# Designing a minibinder against a GntR family transcriptional regulator

The binder covers a largely helical surface of a GntR family transcriptional regulator, where methionine, phenylalanine and other nonpolar side chains lie alongside lysines and arginines. The binder has 69 residues, forming two helices and a C-terminal loop. All structures and binding effects described here are computed, not measured.

Target sequence: MNRDQFFFHDLSHFPIVTAKHGGAPDGYSASWIREMEMLVNNPQPFVLVVPDMRQEAGHEDRKAMVEWQTTNMPRLRARCRAFIAVERDAEALEKIRKRAEKMARAFDMPFLAVASATEAMQCAREVLGQAGPGGFNLS

Starting binder: NIKKALKKFDKLDKEIEKLIKKLKKMREKGEKIDEKLIKELEKVMDELEEVFEKYGVPYPFFPIIYRIQ

In silico complex, binder last:
Amino acid sequence: MNRDQFFFHDLSHFPIVTAKHGGAPDGYSASWIREMEMLVNNPQPFVLVVPDMRQEAGHEDRKAMVEWQTTNMPRLRARCRAFIAVERDAEALEKIRKRAEKMARAFDMPFLAVASATEAMQCAREVLGQAGPGGFNLS
Amino acid sequence: NIKKALKKFDKLDKEIEKLIKKLKKMREKGEKIDEKLIKELEKVMDELEEVFEKYGVPYPFFPIIYRIQ
């Protein structure tokens, strides 16, 4: 897997994959989808960390990405062991955790939220240590 | 049905985008928070969350966290 082809994902700590945000031009979803295809085609399981989210994508890019995720959820579930969001504000973090619980049930895969990037990396390492064949299940 | 779920996502996501734009404009003008718009935004977000739960459509993945700056 060629790390030089990743612009919207930081693979420096692979199999911990960190989403990059900010500066994405309109229409970037096609490149994002290609990167996701490379990740799910790679046989090594990974964890996706989202360290700080702003709603910078336009509707059409969000729509394209949601369509890809919805269509390819079985492929994501086979390789992505968890999705981990970072939110530093305690009140916002509690709201995100409630949503993460619903998402985890809907997709049969861990969706987690933590208060810091350091905590996210710790959580990701724990998930990867537990994510052998037979899998981690939050249902 | 995935197609039905994605159509609902399309509609609800556009409405969320409109509401966020209104709130951002009010913030840029220094106006006080409009509680009616906040309640409407929360209502539309709840509807979108039901689509995700019922149909297995991901809530904006890695989630698009709707934060007004």

Each design is made from, and compared with, the best binder so far, called the reference.

## E53I + Y55L

In the binder's second helix, Glu53 only grazes target Lys102, Arg105 and Ala106, and Tyr55 has no steady partner. Predicted affinity increases, and this design becomes the reference. The binder shifts, Ile53 settles against target Lys102, Met103 and Ala106, and the Leu55 backbone hydrogen-bonds to target Thr70. Isoleucine probably suits that mostly nonpolar patch, although either edit could be responsible.

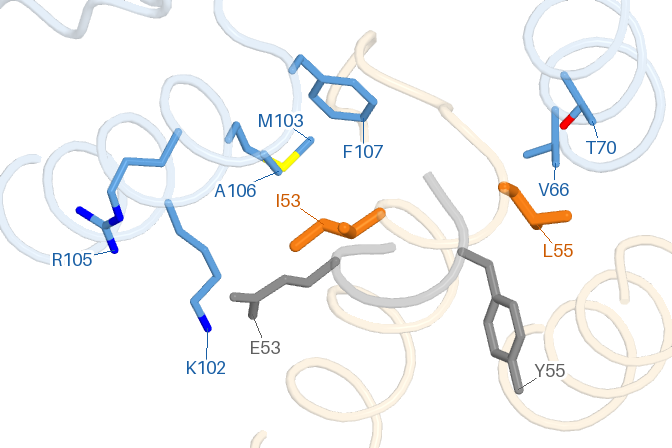
E53I + Y55L near target Thr70, Lys102, Met103 and Ala106, with old side chains gray, new ones orange and target residues blue. Dashes in these pictures mark polar contacts in a single prediction; some don't hold up in repeat predictions, and the text doesn't count them.

## L6R + D10H + P58I

In the first helix, Leu6 rests on target Glu67, while Asp10 bonds to target His59 and Lys63. Loop residue Pro58 contacts target Gln69, Met73, Leu76, Phe83, Phe107 and Phe111. Together the edits increase predicted affinity, and all are kept.

Arg6 forms a salt bridge with target Glu67, whereas His10 loses the aspartate's bonds. Ile58 lies against target Leu76, Arg77, Phe107, Met109 and Phe111, and its backbone hydrogen-bonds to target Gln69. Unlike proline, isoleucine has a backbone NH to donate, which may contribute.

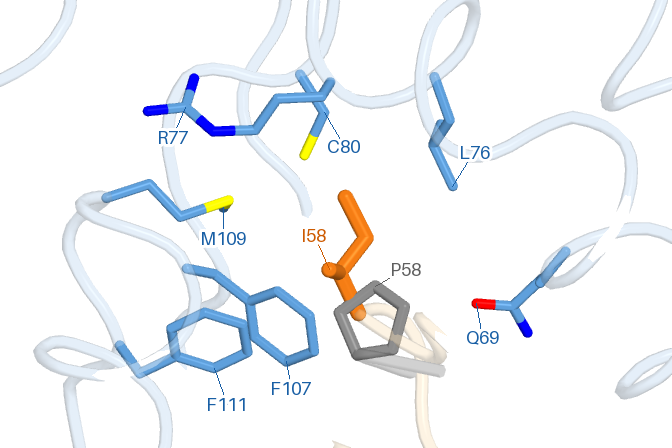
P58I among target Gln69, Leu76, Phe107, Met109 and Phe111.

## I58N + Y59A

Binder Ile58 occupies the nonpolar patch around target Phe107. Its neighbor Tyr59 contacts target His9, Trp32, Met36, Leu48 and Phe83, with hydrogen bonds to His9 and, through its backbone, target Gln69. Predicted affinity decreases sharply, and the reference stays. The binder can no longer be placed reliably, probably because a polar amide and a methyl group cannot replace so much hydrophobic surface.

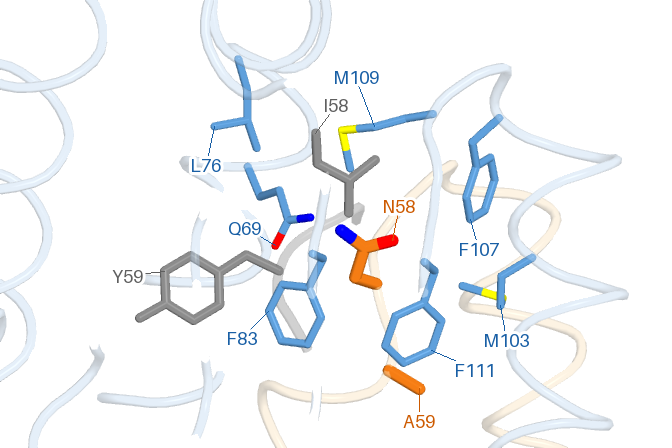
I58N + Y59A with target Gln69, Phe83, Phe107 and Phe111.

## E17K + R67K

Glu17, in the first helix, forms a salt bridge with target Arg62, and loop residue Arg67 forms one with target Glu87. Predicted affinity is essentially unchanged, so neither edit is kept. Lys17 only brushes target His59 and Arg62, and Lys67 finds no lasting partner. Both bridges appear dispensable, perhaps because water competes for these charges.

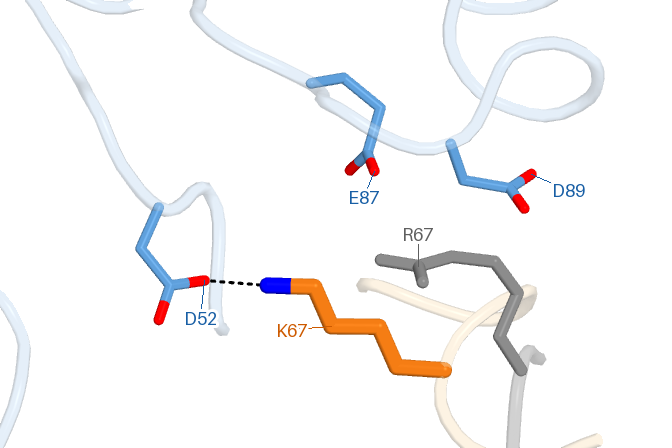
R67K near target Asp52, Glu87 and Asp89.

## V44K + I58N + Y59A

Val44, in the second helix, has no regular target contact, while binder Ile58 and Tyr59 reach the nonpolar residues around target Phe107 and Trp32. A large decrease in predicted affinity follows, and the edits are dropped. In a shifted pose, Asn58 and Ala59 hardly meet the target, and salt bridges to target Lys95 and Arg99 disappear. Lys44 gains no partner and does not compensate for the loop edits.

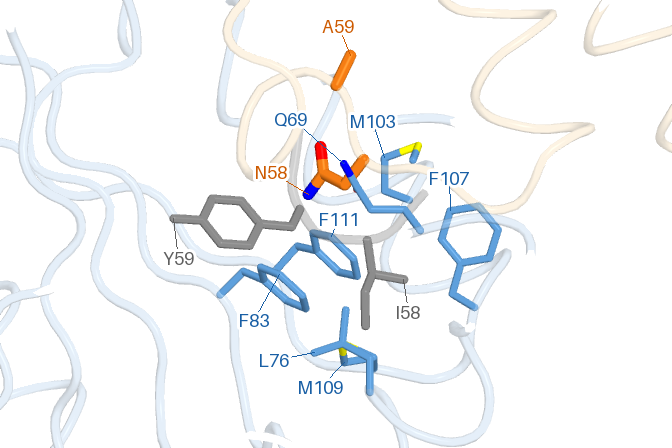
I58N + Y59A beside target Leu76, Phe83, Met109 and Phe111.

## P60I + F61M + I64A

Along the binder's loop, Pro60 touches target Phe83, Phe61 touches target Trp32, Gln55 and Met65, and Ile64 touches target Ile96. Predicted affinity holds about level, and the reference stands. Ile60 meets target Met103, Met61 retains target Gln55, and Ala64 loses contact. This stretch seems more tolerant than the positions just before it.

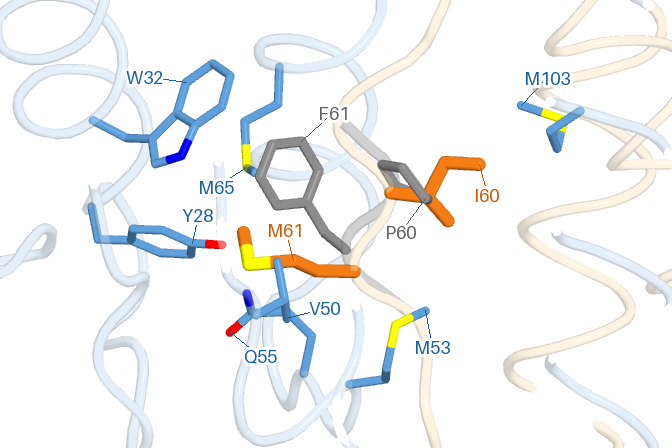
P60I + F61M with target Trp32, Gln55, Met65 and Met103.

## L55Y + I58P

Binder Leu55 and Ile58, whose backbones hydrogen-bond to target Thr70 and Gln69, return to their starting identities. Predicted affinity decreases steeply, so the reversions are discarded. Pro58 still lies against target Phe107 and Phe111, but both hydrogen bonds are gone. This suggests that backbone bonding matters here alongside nonpolar packing, although the two edits are not separated.

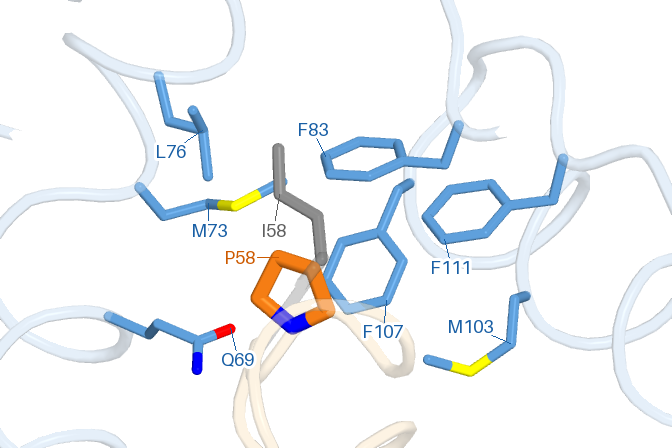
I58P among target Gln69, Met73, Phe107 and Phe111.

## M45I + Y59P

Met45, in the second helix, skims target Arg99, and binder Tyr59 sits among target His9, Trp32, Met36, Leu48 and Phe83. The pair greatly decreases predicted affinity and is not kept. Ile45 makes firmer contact with target Arg99, but Pro59 reaches only target Met103. Losing the tyrosine's ring and hydrogen bonds is the likelier cause, and binder Leu55 and Ile58 lose contacts too.

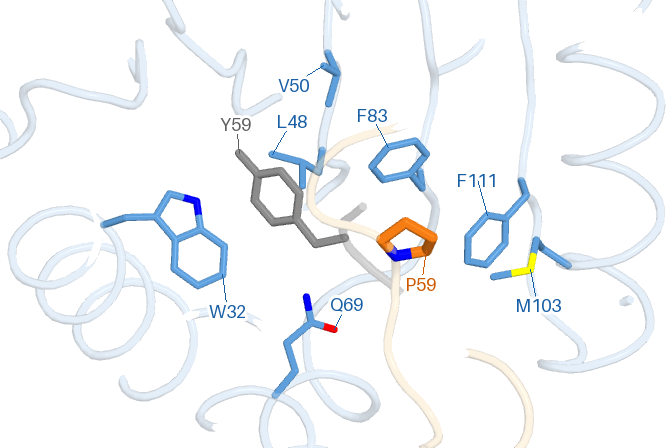
Y59P with target Trp32, Leu48, Gln69 and Phe83.

## D13P + L55M

Asp13, in the first helix, hydrogen-bonds to target His59 and pairs with target Arg62, while the binder's Leu55 backbone bonds to target Thr70. Predicted affinity decreases heavily, leaving the reference in place. No dependable binding arrangement emerges. Proline removes the charge and probably distorts the helix, though an effect of Met55 cannot be excluded.

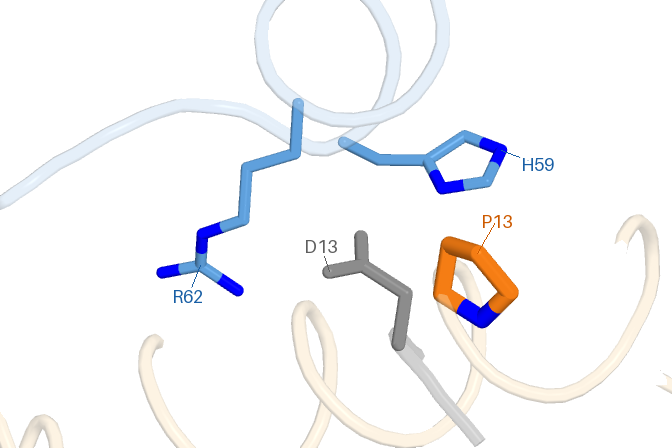
D13P beside target His59 and Arg62.

## V57D + F61I

In the binder's loop, Val57 lies against target Val66 and Gln69, and Phe61 against target Trp32, Gln55 and Met65. The result is a large decrease in predicted affinity, and neither edit is retained. The pose is too uncertain to assign contacts. Since position 61 accepts methionine in another design, the likelier culprit is a charge placed where valine packed.

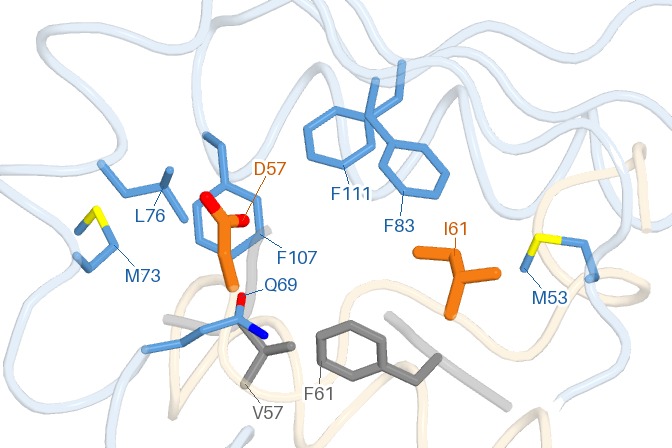
V57D + F61I, laid onto the reference's pose, with target Met53, Gln69, Met73 and Phe107.

## H10D + F61M

Binder His10 lightly touches target His59, and binder Phe61 contacts target Trp32, Gln55 and Met65. Predicted affinity stays about the same, as does the choice of reference. Met61 keeps the ring's partners, suggesting that a flexible nonpolar chain can substitute. Asp10 regains its hydrogen bond to target His59, perhaps offset by the loss of binder Arg6's salt bridge.

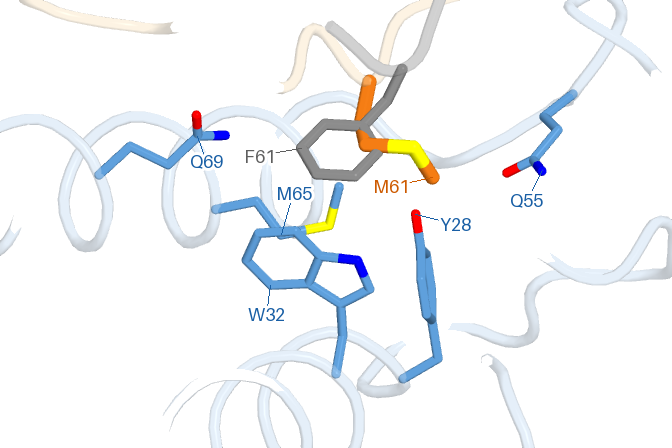
F61M near target Trp32, Gln55 and Met65.

## F52Y + L55F

In the second helix, Phe52 grazes target Val66 and Phe107, and Leu55 makes its backbone bond to target Thr70. Predicted affinity decreases sharply, and the design is set aside. Tyr52 stays marginal, Phe55 loses the hydrogen bond, and binder Glu49 leaves target Lys102 and Met103. Tyrosine at 55 also lacks that bond, so rings may fit poorly there, though the hydroxyl added at 52 could also cost something.

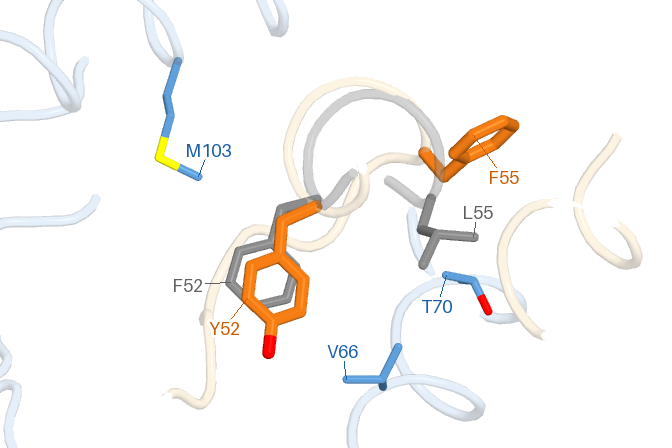
F52Y + L55F with target Val66, Thr70 and Met103.

## I2K + I65F

Ile2, at the start of the first helix, has no steady contact in the reference, and loop residue Ile65 just reaches target Arg54. Predicted affinity increases, making this the new reference. Lys2 rests against target Thr70, while Phe65 has no consistent partner. The lysine's contact may help, but these small changes do not clearly explain the gain.

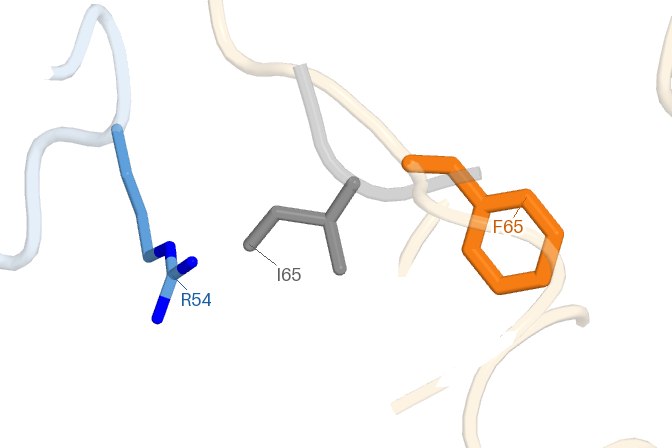
I65F near target Arg54.

## R6E + F61Y + R67K

In the new reference, binder Arg6 and Arg67 pair with target Glu67 and Glu91, respectively, and binder Phe61 touches target Gln55. With these edits predicted affinity decreases, so none is kept. Tyr61 adds contacts with target Arg62 and Val66, but both salt bridges go. Because R67K was tolerated earlier, repulsion between Glu6 and target Glu67 is a plausible cause.

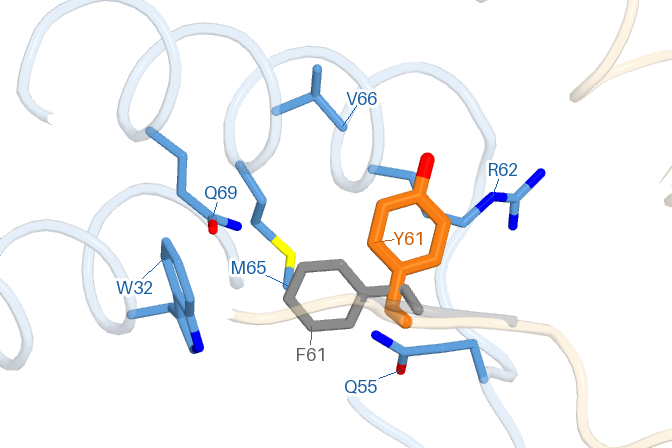
F61Y among target Gln55, Arg62 and Val66.

## I38L + I58N

Ile38, in the second helix, makes no lasting contact, whereas binder Ile58 nestles among target Leu76, Arg77, Phe107, Met109 and Phe111. Predicted affinity decreases greatly, and the reference is retained. The binder has no reliable placement even with Tyr59 present. As I38L is conservative, the polar asparagine in a hydrophobic site is probably responsible.

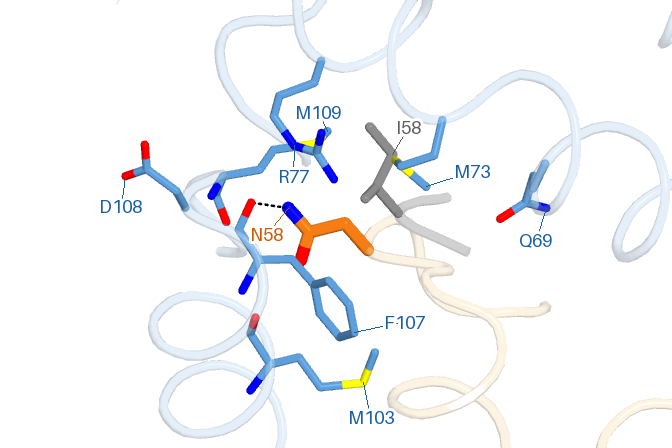
I58N with target Gln69, Arg77, Phe107 and Met109.

## D46T + I58L + Q69N

Asp46, in the second helix, pairs with target Arg99, Ile58 fills its nonpolar site, and the binder's terminal Gln69 brushes target Arg54. There is a decrease in predicted affinity, and the edits are dropped. Leu58 preserves isoleucine's contacts and adds target Met73, while Thr46 loses the salt bridge and Asn69 has no steady partner. The missing bridge may be the cost, although leucine's different shape could also matter.

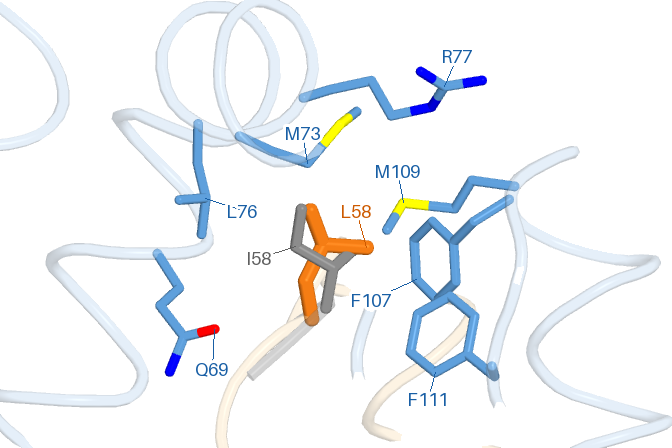
I58L among target Met73, Leu76, Phe107 and Phe111.

## K14Q + I53V

Lys14, in the first helix, leans on target His59, and binder Ile53 covers target Lys102, Met103, Ala106 and Phe107. Predicted affinity decreases, so the reference remains. Gln14 keeps its contact, but Val53 reaches only target Ala106, and binder Glu50 loses its salt bridge to target Lys102. Valine, one carbon smaller, probably underfills the patch.

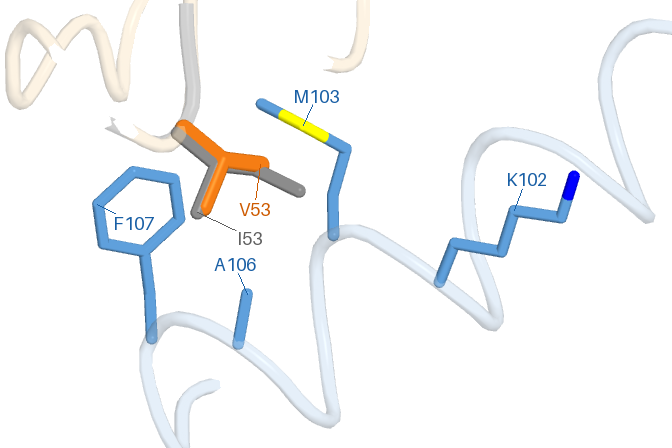
I53V with target Lys102, Met103, Ala106 and Phe107.

## F9Y + D13W

In the first helix, Phe9 lies across target Arg62, Lys63 and Val66, and Asp13 bonds to target His59 and Arg62. These edits strongly decrease predicted affinity and are discarded. Tyr9 retains only target Val66, and Trp13 touches target Arg62 without either polar bond. Both replacements tried at 13 remove the carboxylate, suggesting that it matters, though neither is tested alone.

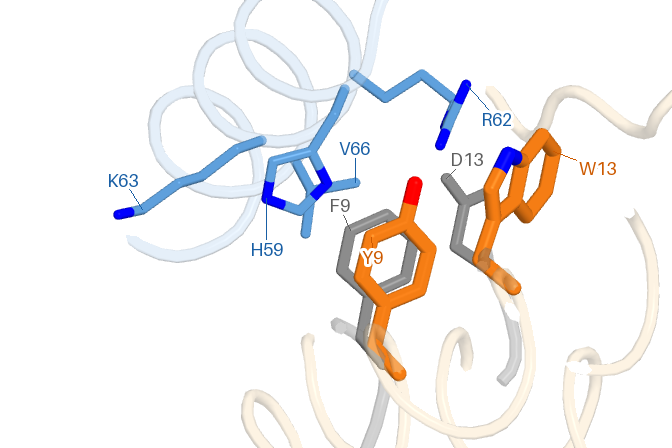
F9Y + D13W beside target His59, Arg62, Lys63 and Val66.

## R6N + F61M

Binder Arg6 forms its salt bridge with target Glu67, and binder Phe61 contacts target Gln55. Predicted affinity decreases, and neither edit is carried forward. Asn6 scarcely reaches the glutamate, while Met61 moves to target Met65 and Val66. F61M appears in two earlier designs with little net change, which points toward the lost charge pair.

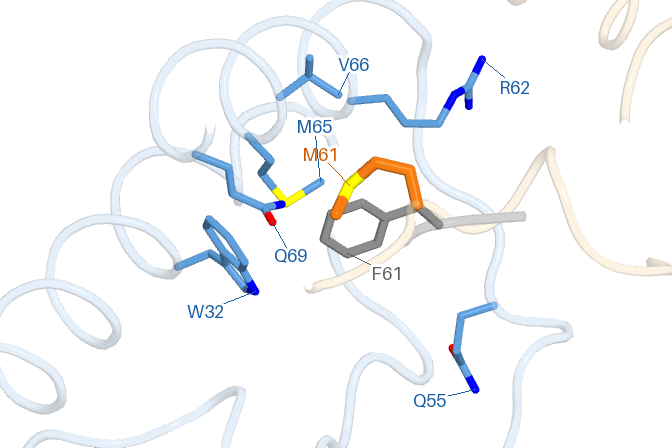
F61M near target Gln55, Met65 and Val66.

## I2K + L6R + D10H + E53I + Y55L + P58I + I65F

The best design overall carries these edits. Its modelled interface is confident, and its predicted affinity shows a large increase over the starting binder.

Final binder: NKKKARKKFHKLDKEIEKLIKKLKKMREKGEKIDEKLIKELEKVMDELEEVFIKLGVIYPFFPIFYRIQ

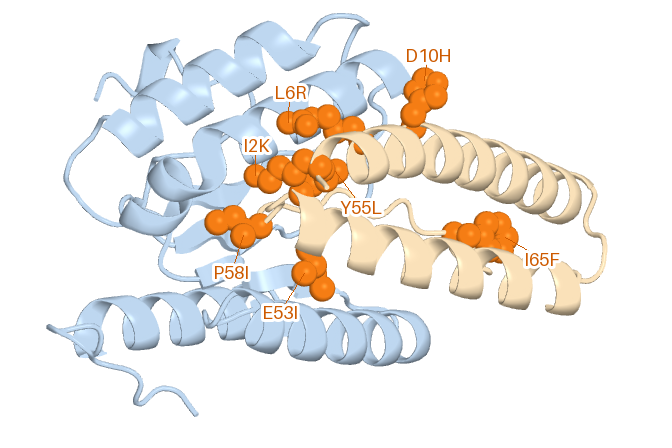
The whole final complex, with the target pale blue, the binder pale orange and side chains that differ from the start as orange spheres.

## What this target wants from a binder

The predictions favor a hydrophobic anchor at the start of the binder's loop: valine at 57, isoleucine at 58 against target Leu76, Phe107, Met109 and Phe111, and tyrosine at 59 reaching target His9 and Trp32. The backbones of 58 and 59 bond to target Gln69. Nearby, the favored residues are leucine at 55, whose backbone bonds to target Thr70, and isoleucine at 53, large enough to cover target Met103 and Ala106.

Around this anchor, the predictions favor complementary charges: binder Asp13 facing target His59 and Arg62, binder Arg6 facing target Glu67, and probably binder Asp46 facing target Arg99. Binder Phe9 adds packing along the first helix. Binder positions 10, 17, 60, 61, 64 and 67 appear more forgiving.

Because the edits come in groups, these preferences are inferred. The predictions disfavor polar or charged side chains at binder positions 57 and 58, loss of the ring at 59, aromatic rings at 55, and proline at 13, 58 or 59.